The starting design was a 125-residue nanobody modelled against a domain of the human collagen alpha-1(XXI) chain (UniProt Q96P44), which it contacted with all three CDR loops. All structures and binding outcomes described here came from a structure prediction model, and none was measured experimentally.

Target sequence: GFDILLGLDVNKKVKKRIQLSPKKIKGYEVTSKVDLSELTSNVFPEGLPPSYVFVSTQRFKVKKIWDLWRILTIDGRPQIAVTLNGVDKILLFTTTSVINGSQVVTFANPQVKTLFDEGWHQIRLLVTEQDVTLYIDDQQIENKPLHPVLGILINGQTQIGKYSGKEETVQFDVQKLRIYCDP

Starting nanobody sequence: EVQLVESGGGVVQPGGSLRLSCAASGFTFSVYSLHWYRQAAGIERELIAAIYSSGHTYYVDSVKGRFTISRDNSENTMYLQMNSLRAEDTGLYYCARKMYKHVYPSGTYETFDSWGQGTLVTVSS

The predicted pose of the binder on its target:
């Protein structure tokens, strides 16, 4: 698997740590003053395959709409995004589409609201060529179809922890942010 | 209120140079990526260069090697140095801050870009 936290140099950019057990388990306290951005060509030099698994473990108090992870085009438009909508307490997944360049899948199942309880939660998105499946804390929540995808352009930026559509950093805590390309 | 104000356009002969400026206010300049676009008569605006908050840059092939984008975060100003100008570089040059909002459940996004008024560059003999 690929560690997005390592790819964006989070260990160098974020000074505050969270110790989770007597054994040295680390998490990161991301503040609004940190810029967690990197050229996509540096993070994903070969792009992403059409099938992959996204896994993250985070907690947050943010009540606004923000992107946990996103890959933008050169001109700042979303190709891939995992969006936490704190207003409606839903999760949005954005990916590429042959039909309109991009598509957004909405996960509005009532169980998704648990993500917004200010506690630690694991999100897992199993992305295939035909669908995407959301798991929260190892429980399958919902499966939704996808239109055929395009590959990503790697000449823009990959970012974590940004308000949706903006470039200001969200204050949140994170332990894991990984991609597995062999689902 | 977000404002972007371009300056530095003018008339220049082929092979000449111009430096455009984009003065920004109303937002945290240093954390935003910024873009230069141009619009020739009868054509849609096209992206020509981008500069990220990190300082990394992007150029379309038609200007690569001739144009240089830069930023001065202390002055809230972005620049475009244009060298070896050609007739096809004639157009109205805009700076932009790109923003968007997801629109669910329809599966699309809306743009909320901020644009300057443009500065005219004319390359003619």
């Amino acid at each position: 698997g690929f560690d997005i936290l390592l790819g964006l140099d989070v260990n160098k950019k974020v000074k505050k740590r969270i110790q989770l057990s007597p054994k040295k388990i680390k998490g990161y306290e991301v503040t609004s003053k940190v810029d967690l951005s990197e050229l996509t060509s540096n993070v994903f030099p070969e792009g992403l395959p059409p099938s992959y698994v996204f896994v993250s473990t985070q907690r947050f108090k943010v009540k606004k709409i923000w992107d946990l992870w996103r890959i933008l085009t050169i001109d700042g438009r979303p190709q891939i995004a995992v969006t936490l909508n704190g207003v409606d307490k839903i999760l949005l997944f954005t990916t590429t589409s042959v039909i309109n360049g991009s598509q957004v899948v909405t996960f509005a199942n009532p169980q998704v609201k648990t993500l917004f309880d200010e506690g630690w939660h694991q999100i897992r998105l199993l992305v295939t060529e035909q669908d995407v499946t959301l798991y929260i804390d190892d429980q399958q929540i919902e499966n939704k179809p996808l239109h055929p995808v395009l590959g990503i352009l790697i000449n823009g930026q990959t970012q974590i922890g940004k308000y949706s559509g903006k470039e200001e950093t969200v204050q949140f805590d994170v332990q894991k942010l990984r991609i597995y390309c062999d689902p | 209120e977000v404002q972007l104000v371009e300056s530095g356009g003018g008339v220049v002969q082929p092979g000449g140079s111009l430096r455009l400026s984009c003065a920004a206010s109303g937002f945290t300049f240093s954390v935003y990526s910024l873009h230069w676009y141009r619009q020739a008569a009868g054509i849609e605006r096209e992206l020509i260069a981008a500069i990220y908050s990190s300082g990394h840059t992007y150029y379309v092939d038609s200007v690569k090697g001739r144009f240089t984008i830069s930023r001065d975060n202390s002055e809230n100003t972005m620049y475009l140095q244009m060298n070896s100008l050609r007739a096809e570089d004639t157009g109205l040059y805009y700076c932009a801050r790109k923003m968007y909002k997801h629109v669910y459940p329809s599966g699309t996004y809306e743009t909320f870009d901020s644009w300057g008024q443009g500065t005219l560059v004319t390359v003619s003999s």

Residues are numbered sequentially along each chain, not by an antibody scheme. In CDR1, Tyr32 lay against the target's Lys166–Glu168 loop, and Ser33 hydrogen-bonded to target Gln157 and Glu167. CDR2 covered target Leu39 and Ile74, while CDR3 extended across target Arg77 and Pro78 to Ile90 and Leu92. Each design was made from, and compared with, the best one so far, termed the template.

The H102W design, changed in CDR3, was predicted to bind much more weakly. His102 had rested on target Leu92, but with tryptophan the model could not place the nanobody reliably. The fused rings may have been too bulky for this site.

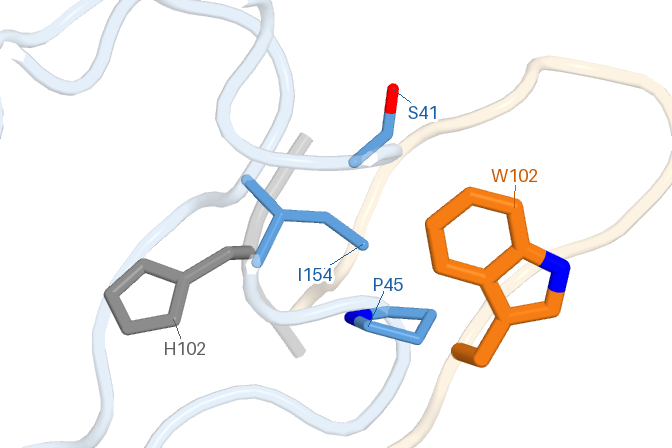
H102W with the template overlaid on the new pose near target Ser41, Pro45 and Ile154, showing the old side chain in gray, the new in orange and target residues in blue. These views use one predicted model apiece and draw its polar contacts as dashes; only those that persist from model to model count as bonds in the text.

A50L, in CDR2, gave a far poorer predicted binder. Ala50 had only grazed target Ile74, and no dependable pose emerged with leucine, suggesting that there was little room for a larger side chain.

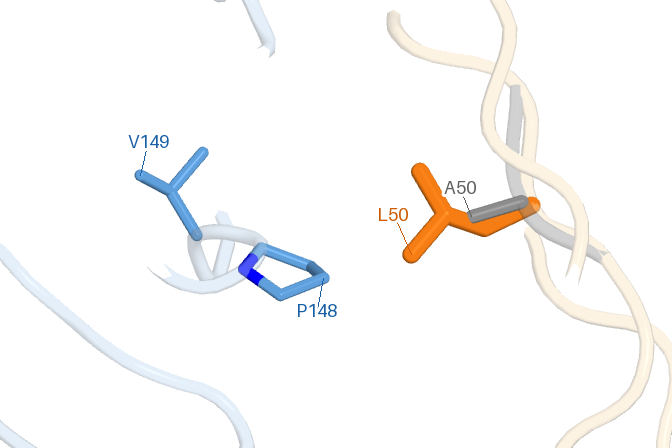
A50L with the template overlaid on the new pose, beside target Pro148 and Val149.

With H102Y, predicted affinity increased. Tyr102 kept the contact with target Leu92, also reached Thr83, Val104 and Ser164, and hydrogen-bonded to Thr94. A single ring tipped with a hydroxyl appeared to suit this mixture of hydrophobic and polar side chains. This design became the template.

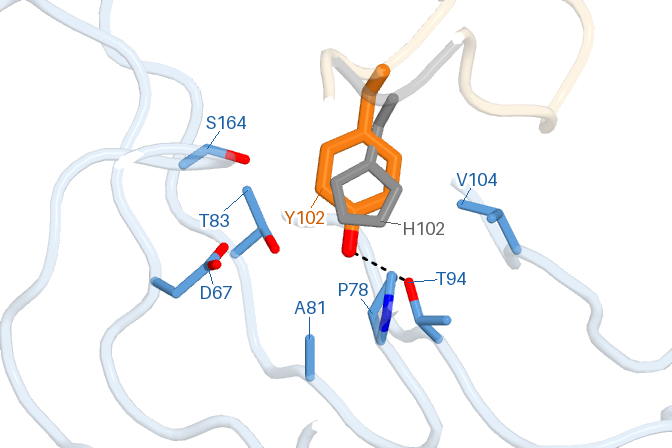
H102Y among target residues including Thr83, Thr94, Val104 and Ser164.

The CDR1 change Y32H made binding much less likely, by the model. Tyr32 had lain along target Lys166, Glu167 and Glu168 and hydrogen-bonded to the last of these. The new pose was uncertain, perhaps because the shorter histidine could not reproduce both the packing and the bond.

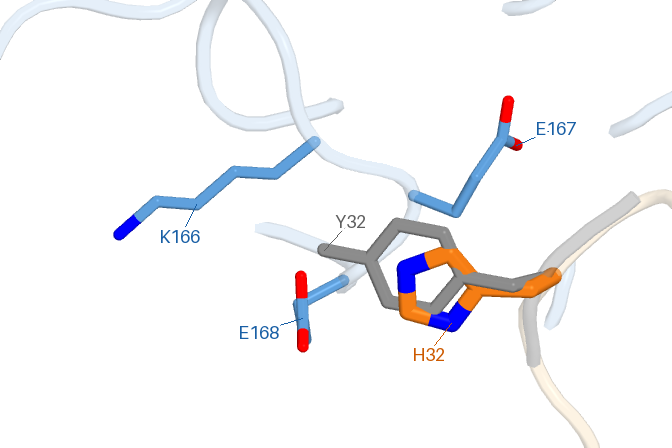
Y32H beside target Lys166, Glu167 and Glu168.

M99W/D113Y was predicted to bind far worse. In the template, Met99 touched target Lys166 and bonded through its backbone to target Arg77, with which Asp113 formed a salt bridge. The design had no reliable pose, and the effect of added bulk could not be separated from that of the lost charge.

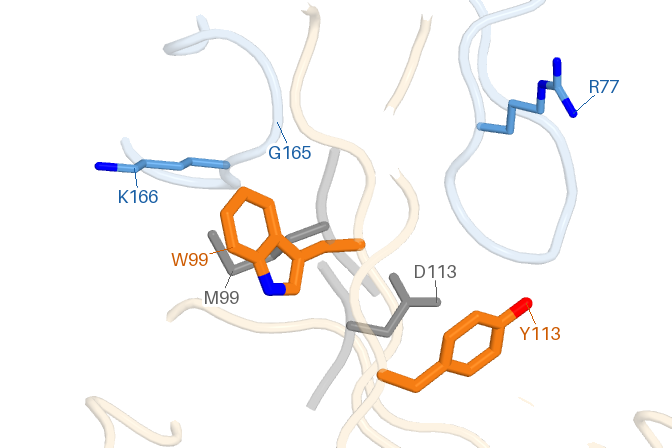
M99W/D113Y near target Arg77, Gly165 and Lys166.

For S33K/S53K, predicted affinity decreased sharply. Ser33 had hydrogen-bonded to target Gln157 and Glu167, and Ser53 to target Asp35. Although lysines might seem to complement these acidic neighbours, the model found no convincing arrangement. One or both were probably too long to replace a closely bonded serine.

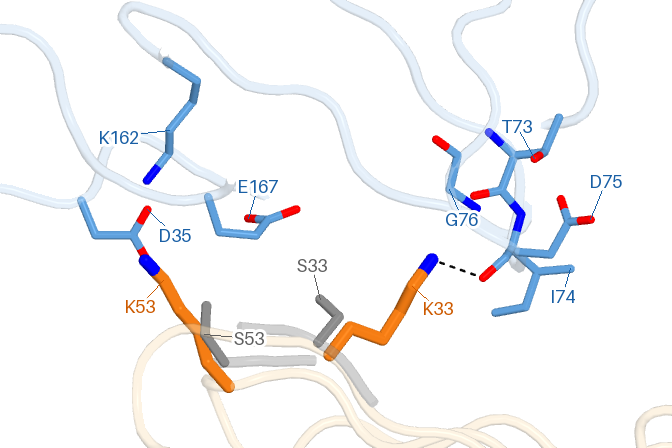
S33K/S53K with target residues including Asp35, Ile74, Asp75 and Glu167.

The Y32K design was a much poorer predicted binder. Lysine offered a charge opposite to that of target Glu167 and Glu168, yet the nanobody's placement became uncertain. Together with Y32H, this suggested that the loop favored tyrosine's broad ring and hydroxyl.

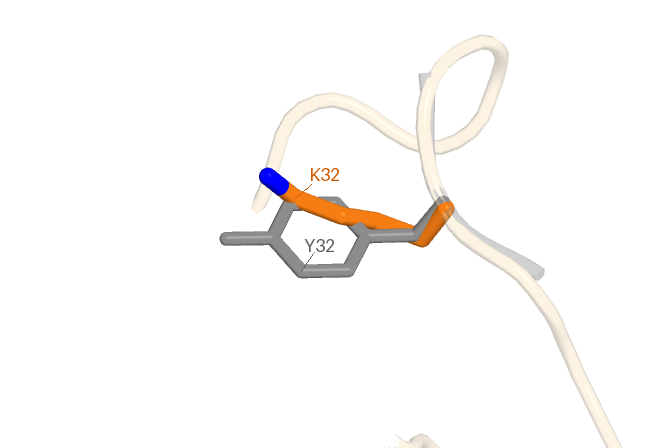
Y32K with the template overlaid on the new pose, with no target residue near enough to draw.

H35Y/M99E was predicted to bind more tightly. Glu99 stayed against target Lys166 and formed a salt bridge with it, while the backbone bond to target Arg77 was lost. Tyr35 still touched target Asp75 but lacked the histidine's bond to the Ile74 backbone. Binder Tyr52 now bonded to that backbone instead of to target Asn155. Elsewhere, Ser54 met target Ser37, Lys98 exchanged packing on target Asp75 for a bond to its backbone, and Tyr100 lost its bond to target Asp67. The new charge pair was a plausible contributor, but neither change was tested alone. Both were carried into the template.

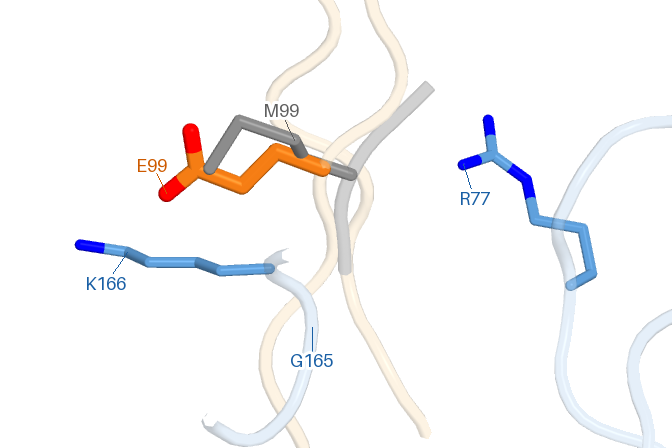
The M99E change beside target Arg77, Gly165 and Lys166.

With S33E, the nanobody was far less likely to bind, by the model. It adopted a different pose, in which Glu33 formed a salt bridge with target Lys144 and lay near Glu142, in place of the serine's bonds to Gln157 and Glu167. A longer, acidic residue was probably hard to accommodate next to target Glu167.

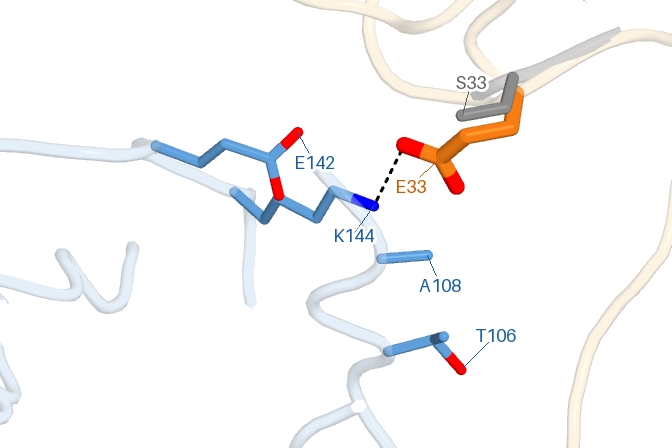
S33E with the template overlaid on the new pose, near target Thr106, Ala108, Glu142 and Lys144.

S54L, in CDR2, greatly decreased predicted affinity. Ser54 had sat against target Ser37 and hydrogen-bonded to Gln157. Leucine is larger and has no hydroxyl, which may explain why no well-defined pose was obtained.

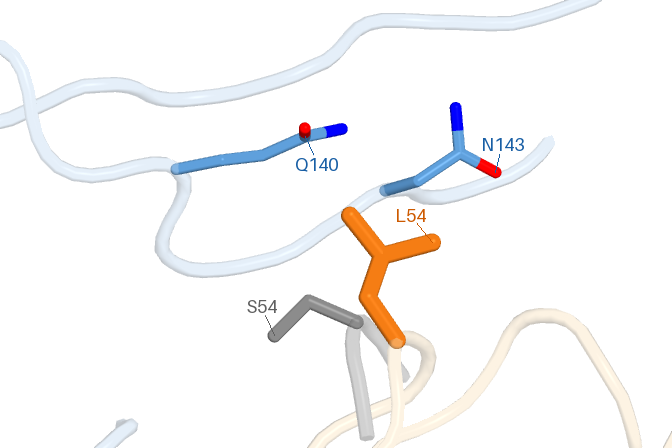
S54L with the template overlaid on the new pose, near target Gln140 and Asn143.

The E99G design was predicted to bind much worse. Glycine removed the side chain that had packed and paired with target Lys166, and the resulting pose was unreliable. This was consistent with a useful contact there, although glycine may also have loosened CDR3.

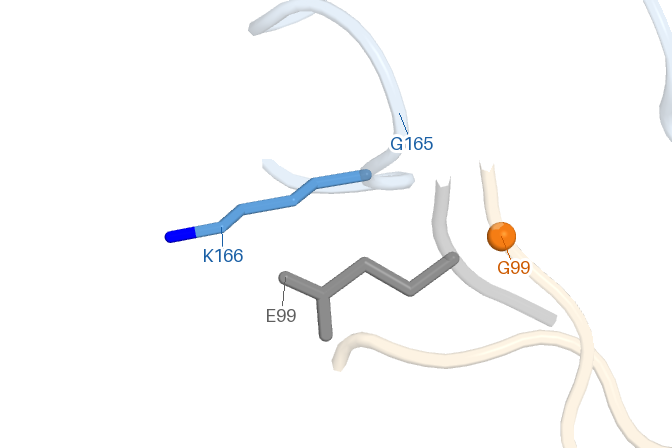
E99G beside target Gly165 and Lys166.

V31A, in CDR1, yielded a better predicted binder. Val31 had made only glancing contact with target Lys162, Glu167 and Glu168, and Ala31 merely brushed Glu167. These contacts did not explain the gain. The design became the template.

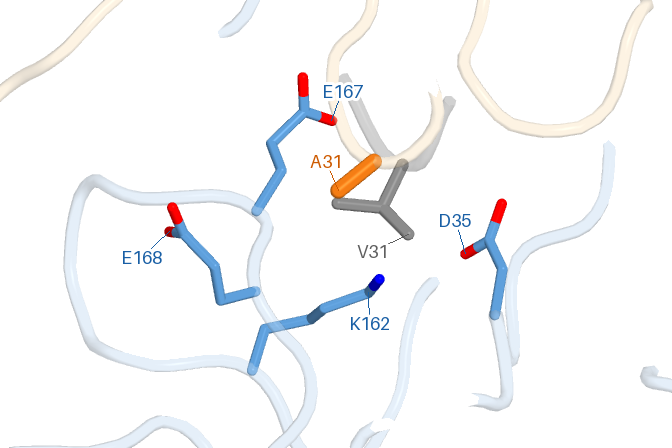
V31A near target Asp35, Lys162, Glu167 and Glu168.

S54K/Y100N was predicted to bind far more weakly. Ser54 had bonded to target Gln157 through both side chain and backbone, while Tyr100 had covered target Pro78 and Gly165 and shared a backbone hydrogen bond with the latter. The model settled on no trustworthy pose. Crowding at position 54, loss of the ring at position 100, or both could have been responsible.

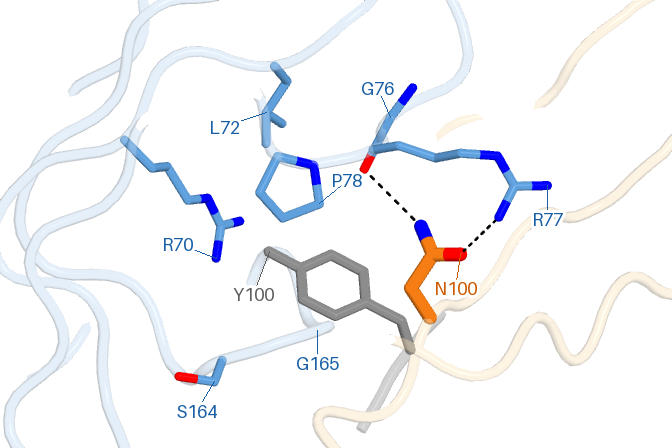
The Y100N change among target residues including Arg77, Pro78, Ser164 and Gly165.

Y102L left predicted affinity about the same. In the template, Tyr102 bonded to target Thr94 and touched Val104, whereas Leu102 lacked the bond but lay against Thr83, Leu92 and Val104. Lys98 gained a salt bridge with target Asp75, Tyr104 traded target Ile90 for contact with Ile65 and a bond to Asn85, and Glu99 no longer packed against target Lys166. These gains and losses apparently balanced, and the template retained Tyr102.

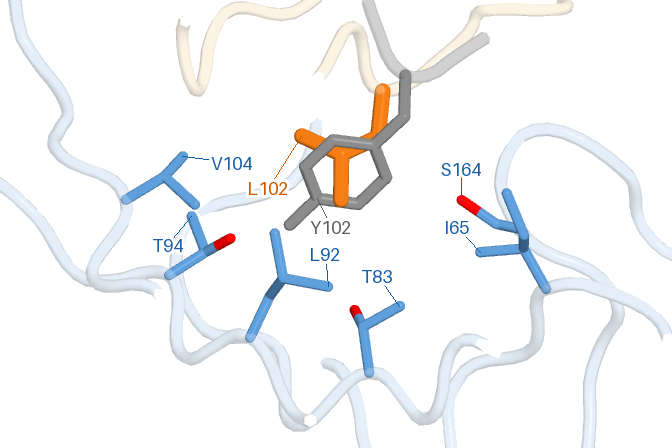
Y102L among target residues including Thr83, Leu92, Thr94 and Val104.

The best design overall was V31A/H35Y/M99E/H102Y, which was predicted to bind far more tightly than the starting nanobody.

Final sequence: EVQLVESGGGVVQPGGSLRLSCAASGFTFSAYSLYWYRQAAGIERELIAAIYSSGHTYYVDSVKGRFTISRDNSENTMYLQMNSLRAEDTGLYYCARKEYKYVYPSGTYETFDSWGQGTLVTVSS

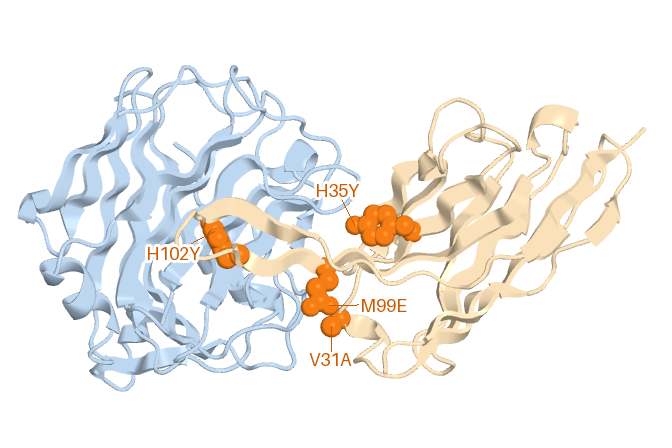
The final complex, with the target pale blue, the nanobody pale orange and the V31A/H35Y/M99E/H102Y side chains as orange spheres.

Taken together, the predictions favored a binder that held the target's Gly165–Glu168 loop with Tyr32, Ser33, Glu99 and Tyr100. Position 32 preferred tyrosine to histidine or lysine, and an acidic residue at 99 complemented target Lys166, although its benefit over methionine was seen only alongside Tyr35. Small hydrogen-bonding serines at 33, 53 and 54 suited the polar patch formed by target Asp35, Ser37, Gln157 and Glu167, and alanine was favored at 31 and 50. Position 102 accepted tyrosine or leucine against the target surface around Leu92 and Val104, with histidine poorer and tryptophan much poorer. Binder Leu47, Tyr52, Tyr58 and Tyr109 supplied hydrophobic contact with target Leu39, Ile74 and Pro78, but were not varied. The predictions argued against removing the side chain at 99 and against placing long or bulky residues at the small positions, even where their charge looked complementary to the target.